Researcher: The target is an antitoxin Xre-like helix-turn-helix domain-containing protein from Holophagaceae, possibly just one domain of it, and the binder is a 91-residue minibinder.

Target sequence: MSRSPNTALPVQDDPSALAFRTFLAVAERWGLPVKERLALLGIAKSTYTVWLKRLETGDLRDVDGDKVDRMAYVLGIYELSGSVFPDGVAWTTRANQAPVFRGRRPLDRMLDGRMEDLIETLGYLKTASMGLL

Starting design: SDDEADELIDRIESSGELAPSQISEVRRLRREGRYDEIAEILRRQLNSYERRLERAVEELTGEEDSEAFVERPVELPLGGAIELLRFLNRR

Predicted starting complex, target first:
């Protein structure tokens, strides 16, 4: 079965719904209020509300690639923090003196809202997972 | 060139993409010209990370088929490894 050029990804290959479902589960595990979820995703509340509706009806697709990437980095931070630390949730909320966090909570850096903030947080966790801190 | 491979290996080391023992092995293999073995180390690291992310997605959502989602972010946290693998594949 051939695919038409320039069309949206087929639904079964589109990561949008799974990415958002995964993000919501992480956000629940971290106890994040909606305002913080919006900051991590880089979206407006109206967009978030639409995504929730479409997820519920099975119609969520074609989420911007940069937003899917943010959700994937959040997943990566969740997975590594849970594997590296006995209480990964507590780690995200405990003030951290490492230069990358400047004495703030790792969650505070993540909430600054840039992709770089997520990348640097994941990089710290990668380094910690290798015993290089 | 071998200079480009060395620069990529240095970037991989500084970014923590591989453990110190893996870096030592990669550098030895580079000096010995055993590039296929370097590529295998890099592929194993990429695959291991992807499987961890897939397991996390399954735990969080119950979805077993997450490859399309978890493949997207690997480039940034393992970017040096991916670039070196691409370089080695073009040889």
């Amino acid at each position: 079965m051939s695919r038409s050029p320039n069309t949206a990804l087929p639904v079964q290959d589109d990561p949008s719904a799974l990415a958002f479902r995964t993000f919501l589960a992480v956000a629940e595990r971290w106890g994040l209020p909606v305002k913080e979820r919006l900051a991590l995703l880089g979206i407006a509340k109206s967009t978030y509300t639409v995504w929730l509706k479409r997820l519920e009806t099975g119609d969520l697709r074609d989420v911007d690639g940069d937003k899917v990437d943010r959700m994937a980095y959040v997943l990566g931070i969740y997975e590594l923090s849970g594997s590296v630390f006995p209480d990964g949730v507590a780690w995200t909320t405990r003030a951290n003196q490492a230069p990358v966090f400047r004495g703030r909570r790792p969650l505070d850096r993540m909430l600054d809202g840039r992709m770089e903030d997520l990348i640097e947080t994941l990089g710290y966790l990668k380094t910690a997972s290798m015993g290089l801190l | 060139s071998d200079d480009e491979a060395d620069e990529l290996i240095d970037r991989i080391e500084s970014s923590g993409e591989l453990a110190p023992s893996q870096i030592s092995e990669v550098r030895r293999l580079r000096r010995e010209g055993r590039y296929d073995e370097i590529a295998e180390i890099l592929r194993r690291q990429l695959n291991s990370y992807e499987r961890r992310l897939e397991r996390a997605v399954e735990e969080l959502t119950g979805e077993e088929d997450s490859e399309a989602f978890v493949e997207r972010p690997v480039e940034l946290p393992l970017g040096g490894a991916i670039e070196l693998l691409r370089f080695l594949n073009r040889r």

How does the binder sit?

Modeller: The structures and binding effects discussed here, however plausible, are only predictions, not measurements. The binder mainly uses its third and fourth helices. On helix 3, L53, V57, L60 and T61 cover a largely nonpolar stretch that includes target L18, T22, V26, L75 and Y78, while R52 forms a salt bridge with target E79. On helix 4, F69 nestles among target L18, A19, T22, V68, M71, A72 and L75, R72 pairs with target D69, and P77 reaches target L122 and K126. This design is the first template.

Researcher: Would a mutant with L to M at position 53 and T to F at position 61 outcompete the template?

Modeller: No, it is predicted to lose badly. No reliable pose emerges, so its contacts are unknown. In the template, L53 lies against target L75 and E79, and T61 against target L18, R21 and T22. A ring may be too bulky for the threonine's place, though the pair cannot be separated here.

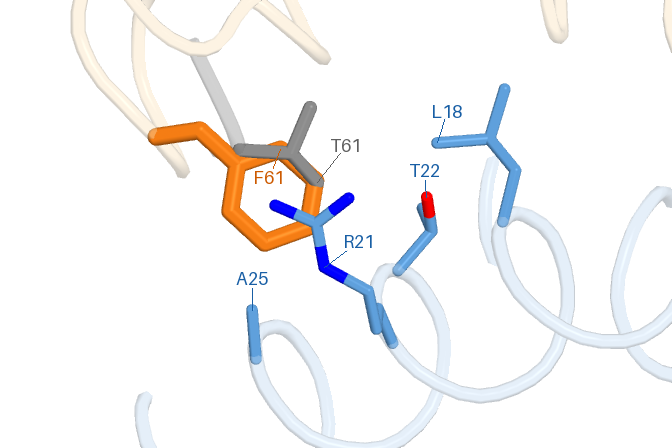
T to F at position 61 beside target L18, R21, T22 and A25, with the old side chain gray, the new one orange and target residues blue. These views use one predicted model apiece and draw its polar contacts as dashes; a bond that most other predictions lack is treated as absent in the text.

Researcher: Do G to L at position 16 and P to M at position 20 strengthen the binder's hold?

Modeller: No, predicted binding gets weaker. Loop position 16 still only grazes the target, while M20 in helix 2 settles against target L132 and binder Y49 gains target L80 and K126. These gains don't explain the loss; perhaps glycine and proline help shape this part of the binder.

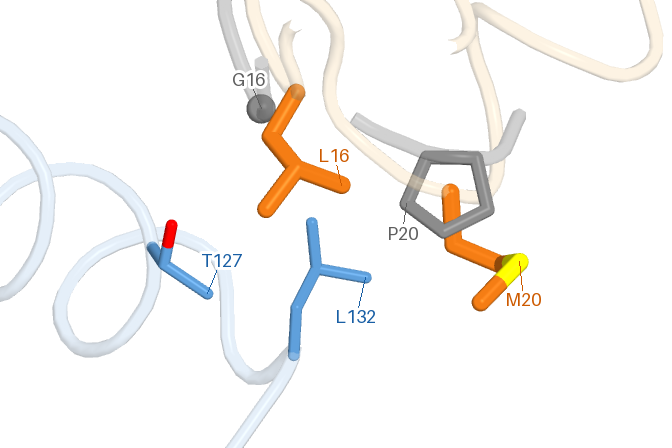
G to L at position 16 and P to M at position 20, near target T127 and L132.

Researcher: Should P to F at position 20 with E to V at position 63 be considered a downgrade?

Modeller: No, it is modelled as essentially a lateral move, so the template stays. F20 reaches target M130 and G131, and loop residue V63 touches target L18 as the glutamate does. Extra nonpolar surface at these edges seems to buy little.

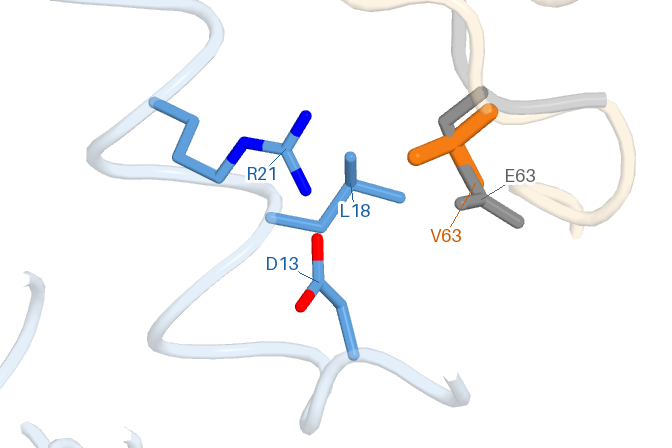
E to V at position 63, with target D13, L18 and R21.

Researcher: Do A to L at position 19 and L to N at position 60 impair binding?

Modeller: Yes, predicted binding is severely impaired, with no dependable pose. The template's A19 only brushes target M130, but its L60 fits among target A25, V26, R29 and Y78. A shorter, polar asparagine probably suits that greasy hollow poorly, though the loop change may contribute.

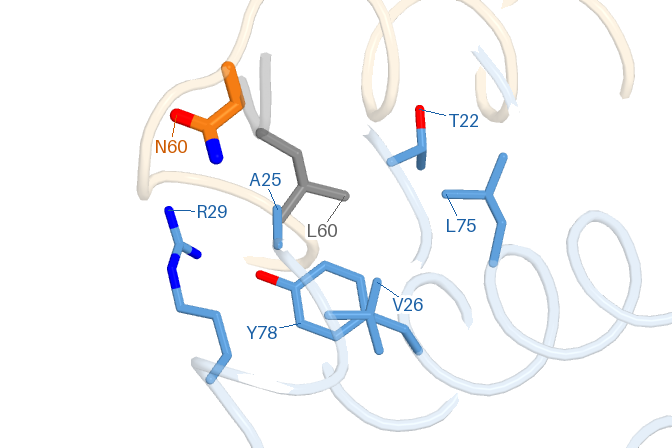
L to N at position 60, overlaid among target T22, A25, V26, R29, L75 and Y78.

Researcher: What is the net effect of L to K at position 60 and T to I at position 61?

Modeller: A large predicted loss, and the binder cannot be placed with confidence. Lysine would bring a positive charge into the leucine's hollow beside target R29, while isoleucine would add bulk against target L18, R21 and T22. Either could be responsible.

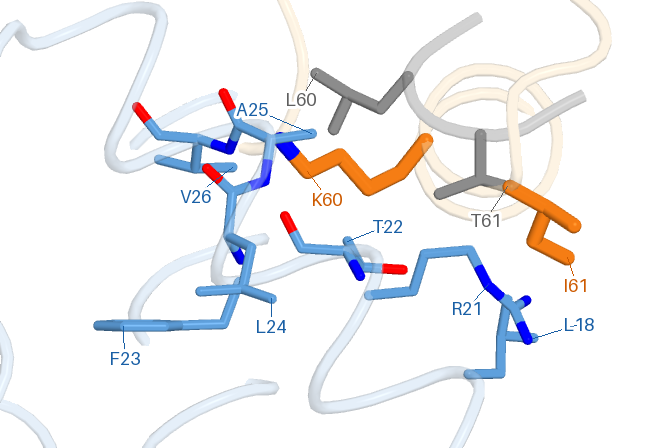
L to K at position 60 and T to I at position 61, overlaid near target L18, R21, T22, A25 and V26.

Researcher: Is the mutant with E to D at position 59 and R to K at position 72 a poorer binder?

Modeller: No, it is predicted to be equivalent, and the template stands. Position 59 remains marginal, near target R29. K72 gives up the arginine's contact with target V68 and its hydrogen bond to the target G65 backbone, but keeps the salt bridge to target D69. The charge may be what counts.

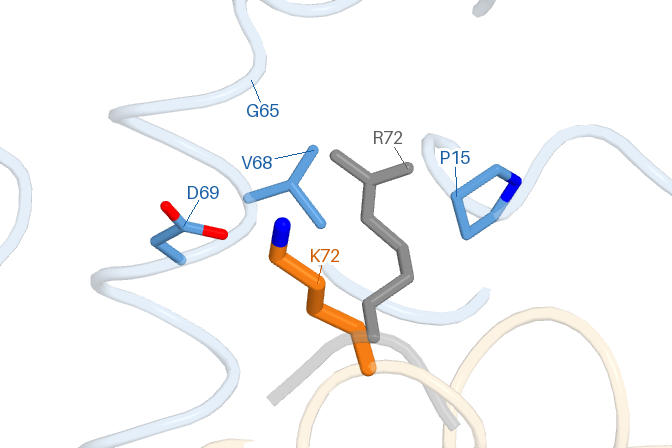
R to K at position 72, with target P15, G65, V68 and D69.

Researcher: Would L to S at position 53 with P to I at position 73 outcompete the template?

Modeller: No, it would be expected to lose heavily. S53 has no lasting contact where leucine meets target L75 and E79, and position 73 trades target A72 for L75. The pose shifts, parting binder V57 from target L75 and binder F69 from target M71. Serine may be too small to support the helix 3 face.

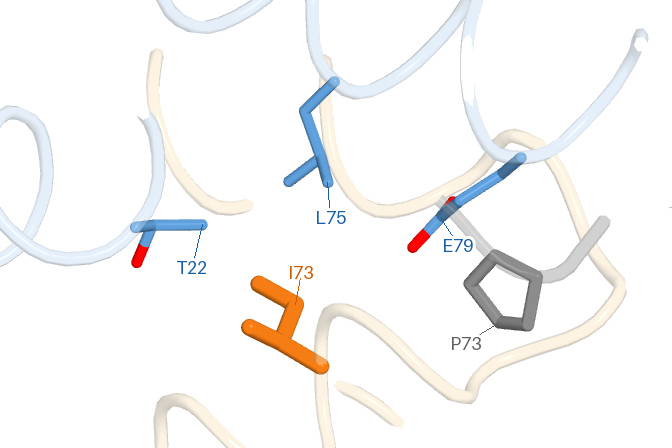
P to I at position 73, overlaid near target T22, L75 and E79.

Researcher: Do F to I at position 69 and V to A at position 70 strengthen binding?

Modeller: No, computed binding gets weaker. I69 keeps target L18, A19 and A72 but loses T22, V68, M71 and L75, and A70 drops a faint contact with target L75. A new salt bridge from binder E63 to target R21 apparently cannot make up for an underfilled pocket.

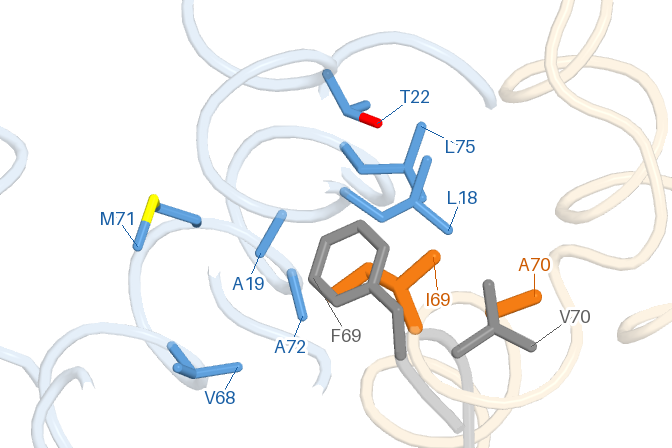
F to I at position 69 and V to A at position 70, among target L18, A19, T22, V68, M71, A72 and L75.

Researcher: Is E to Q at position 59 with A to Y at position 68 a downgrade?

Modeller: Yes, a steep one in the predictions. Q59 stays peripheral. Alanine at 68 rests against target D13, whereas tyrosine merely skims target L18, and binder F69 loses target M71. The larger ring may disturb the seating of its neighbour.

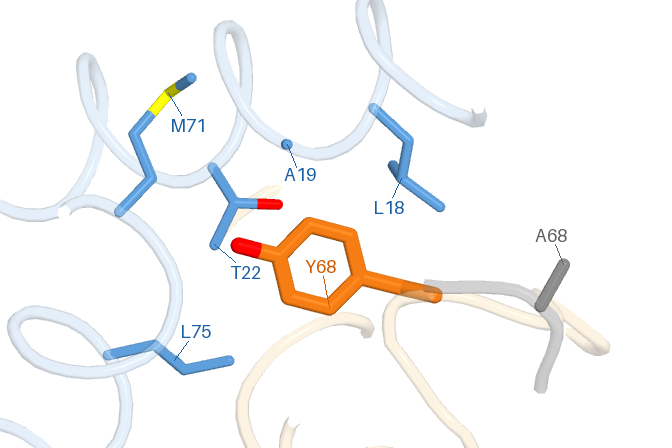
A to Y at position 68, overlaid near target L18, A19, T22, M71 and L75.

Researcher: Do P to T at position 73 and L to Q at position 76 impair binding?

Modeller: No, they improve predicted binding, and this mutant becomes the template. T73 keeps target A72 and adds L75, while Q76 stays against target Y73 but loses I119. Removing a proline may relax helix 4, and glutamine may suit a partly exposed spot, but neither can claim the credit alone.

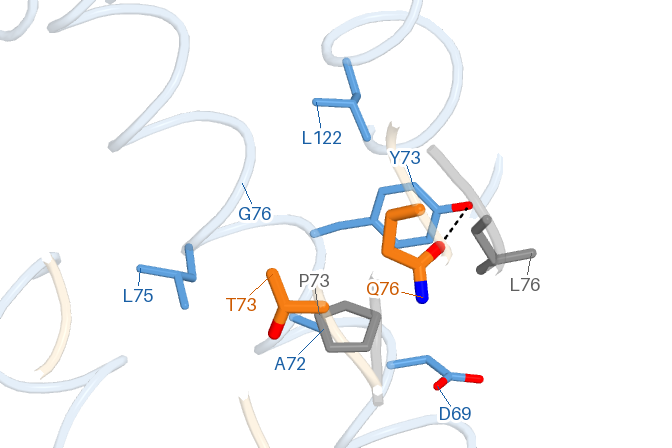
P to T at position 73 and L to Q at position 76, overlaid near target D69, A72, Y73, L75 and L122.

Researcher: What is the net effect of R to Q at position 52 and V to L at position 57?

Modeller: A net loss in modelled binding. Neutral Q52 gives up the salt bridge to target E79 and the hydrogen bond to target S83. L57 keeps target L75 but exchanges L18 for T22, and binder A68 and F69 lose target D13 and P15 respectively. Lost charge pairing and added bulk are both plausible causes.

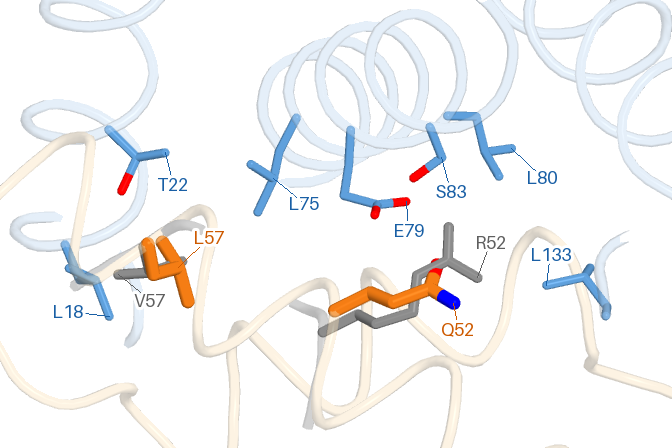
R to Q at position 52 and V to L at position 57, with target L18, T22, L75, E79 and S83.

Researcher: Is the mutant with S to D at position 48 and L to Y at position 60 a poorer binder?

Modeller: Yes, far poorer by prediction, and it adopts a different pose. Position 48 has no stable contact either way. Y60 still meets target R29 and Y78 but loses A25 and V26, suggesting that the ring cannot enter the hollow as leucine does.

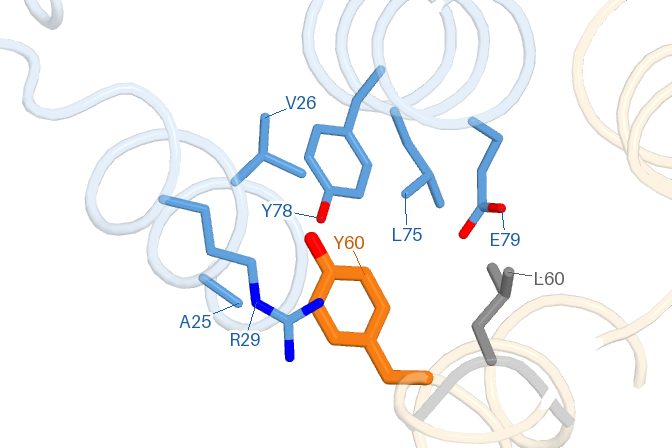
L to Y at position 60, overlaid near target A25, V26, R29, L75, Y78 and E79.

Researcher: Would L to M at position 53 with E to R at position 75 outcompete the template?

Modeller: Yes, plausibly it would, so both changes carry forward. M53 meets target L75 and E79 just as leucine does, and position 75 has no consistent contact before or after. Small gains and losses elsewhere leave the improvement unexplained. Since methionine is tolerated here, phenylalanine at 61 looks the likelier culprit in the first mutant.

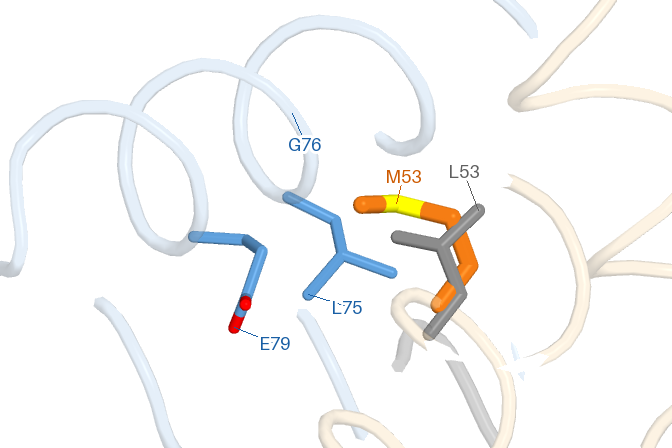
L to M at position 53, with target L75, G76 and E79.

Researcher: Do L to Y at position 18 and R to K at position 52 strengthen binding?

Modeller: No, predicted binding gets much weaker. K52 lies along target E79 and L80 without the arginine's salt bridge, so positive charge alone may not suffice. In the loop, Y18 grazes target K126 and T127 instead of M130, and binder S15 loses a backbone hydrogen bond to target K126, which could also matter.

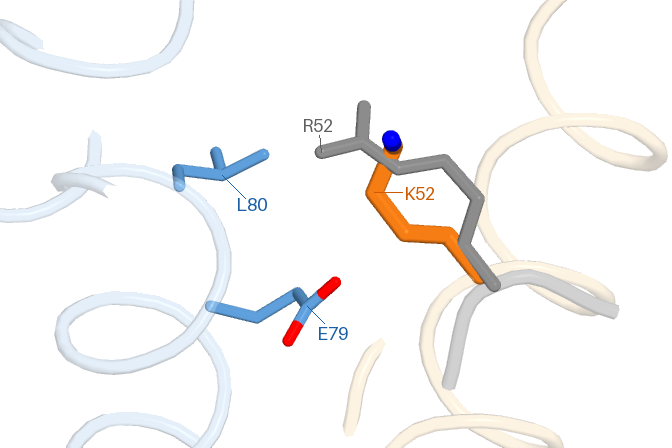
R to K at position 52, with target E79 and L80.

Researcher: Should S to F at position 66 with F to M at position 69 count as a downgrade?

Modeller: Yes, a major predicted downgrade. Loop residue F66 hardly reaches the target, and M69 retains only target L18 and A19 from the phenylalanine's pocket. Binder T61 also loses target L18. A flexible chain seems a poor substitute for the broad ring.

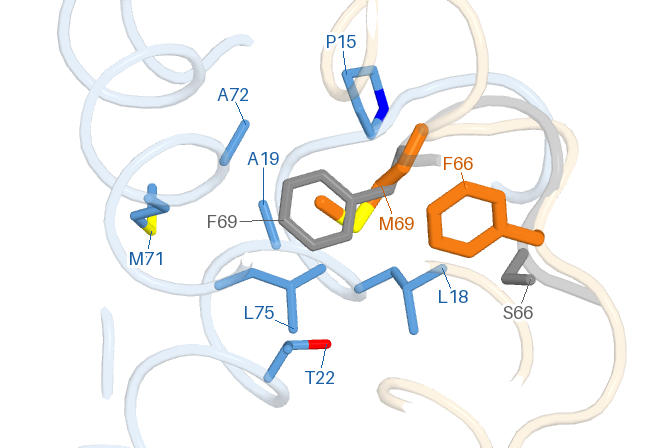
S to F at position 66 and F to M at position 69, with target P15, L18, A19, T22, M71, A72 and L75.

Researcher: Do E to D at position 63 and F to D at position 69 impair binding?

Modeller: Yes, computed binding is badly impaired. D63 leaves target L18, and D69 forfeits the pocket contacts and ends up near the like charge of target D13. The pose shifts, probably because an acidic side chain is costly to bury in that nonpolar pocket.

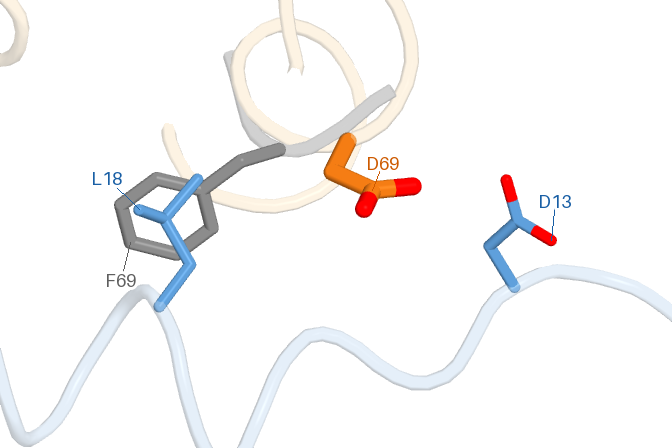
F to D at position 69, overlaid near target D13 and L18.

Researcher: What is the net effect of E to I at position 17 and L to K at position 60?

Modeller: A large loss is predicted, with no trustworthy pose. The template's E17 only brushes target K126 and M130. Lysine at 60 has now fared badly with different partners, which points toward its charge being unwelcome beside target V26 and R29.

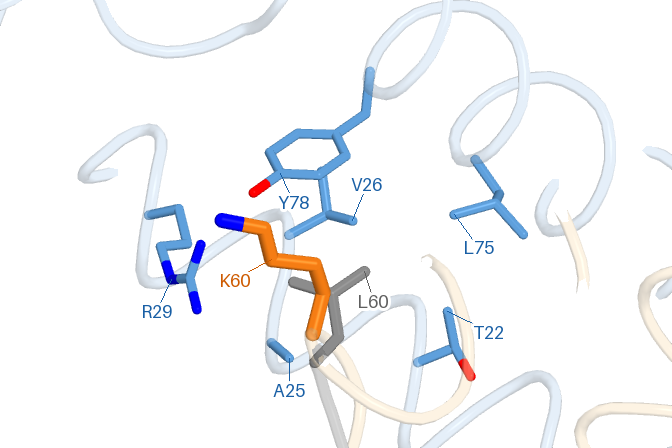
L to K at position 60, overlaid among target T22, A25, V26, R29, L75 and Y78.

Researcher: Is the mutant with D to N at position 65 and P to V at position 77 a poorer binder?

Modeller: No, it is predicted to be better and becomes the template. N65, like the aspartate, only skims target L18. V77 keeps target L122 and the backbone hydrogen bond to target K126, and now also leans against that lysine. Binder E17 gains a salt bridge to K126, although S15 loses its hydrogen bond there. A snugger fit around K126 may explain the gain.

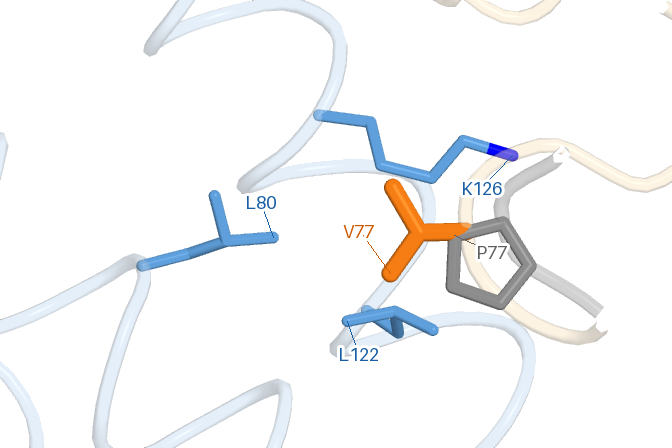
P to V at position 77, with target L80, L122 and K126.

Researcher: Which design is best overall?

Modeller: That last mutant, which has a confidently modelled interface and is predicted to bind far better than the start. It carries M53, N65, T73, R75, Q76 and V77. In its final structure, T73 hydrogen bonds to the backbone of target A72, and Q76 to that of target D69 and Y73.

Final design: SDDEADELIDRIESSGELAPSQISEVRRLRREGRYDEIAEILRRQLNSYERRMERAVEELTGEENSEAFVERTVRQVLGGAIELLRFLNRR

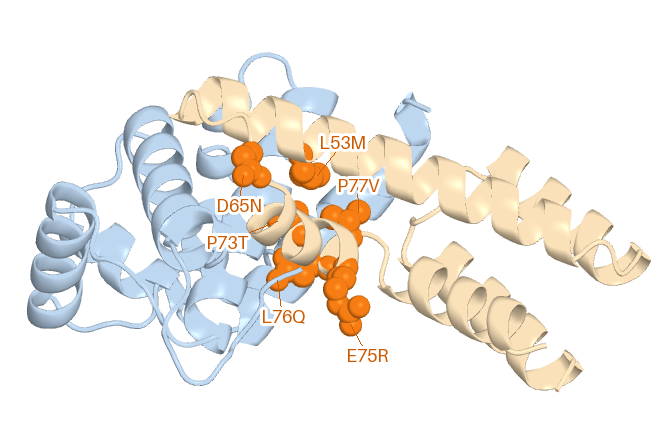
The final complex, with the target pale blue, the binder pale orange and the side chains that differ from the start as orange spheres.

Researcher: What does this target want from a binder?

Modeller: The changes all come in pairs, so individual preferences are inferences. The predictions favor a closely fitted nonpolar core: phenylalanine at 69 in the pocket around target A19, M71 and L75, leucine at 60 against target A25, V26 and Y78, methionine or leucine at 53, and compact valine and threonine at 57 and 61.

Around that core, they favor arginine at 52 for target E79 and S83, and arginine or lysine at 72 for target D69. Along helix 4 they favor threonine at 73 and glutamine at 76, which can hydrogen bond to the target's backbone, and valine at 77 beside target L122 and K126.

They argue against polar, charged or aromatic replacements at 60, giving up the ring at 69, shrinking 53, and bulky rings at 61 or 68. Adding nonpolar side chains to the peripheral loops brings no predicted benefit.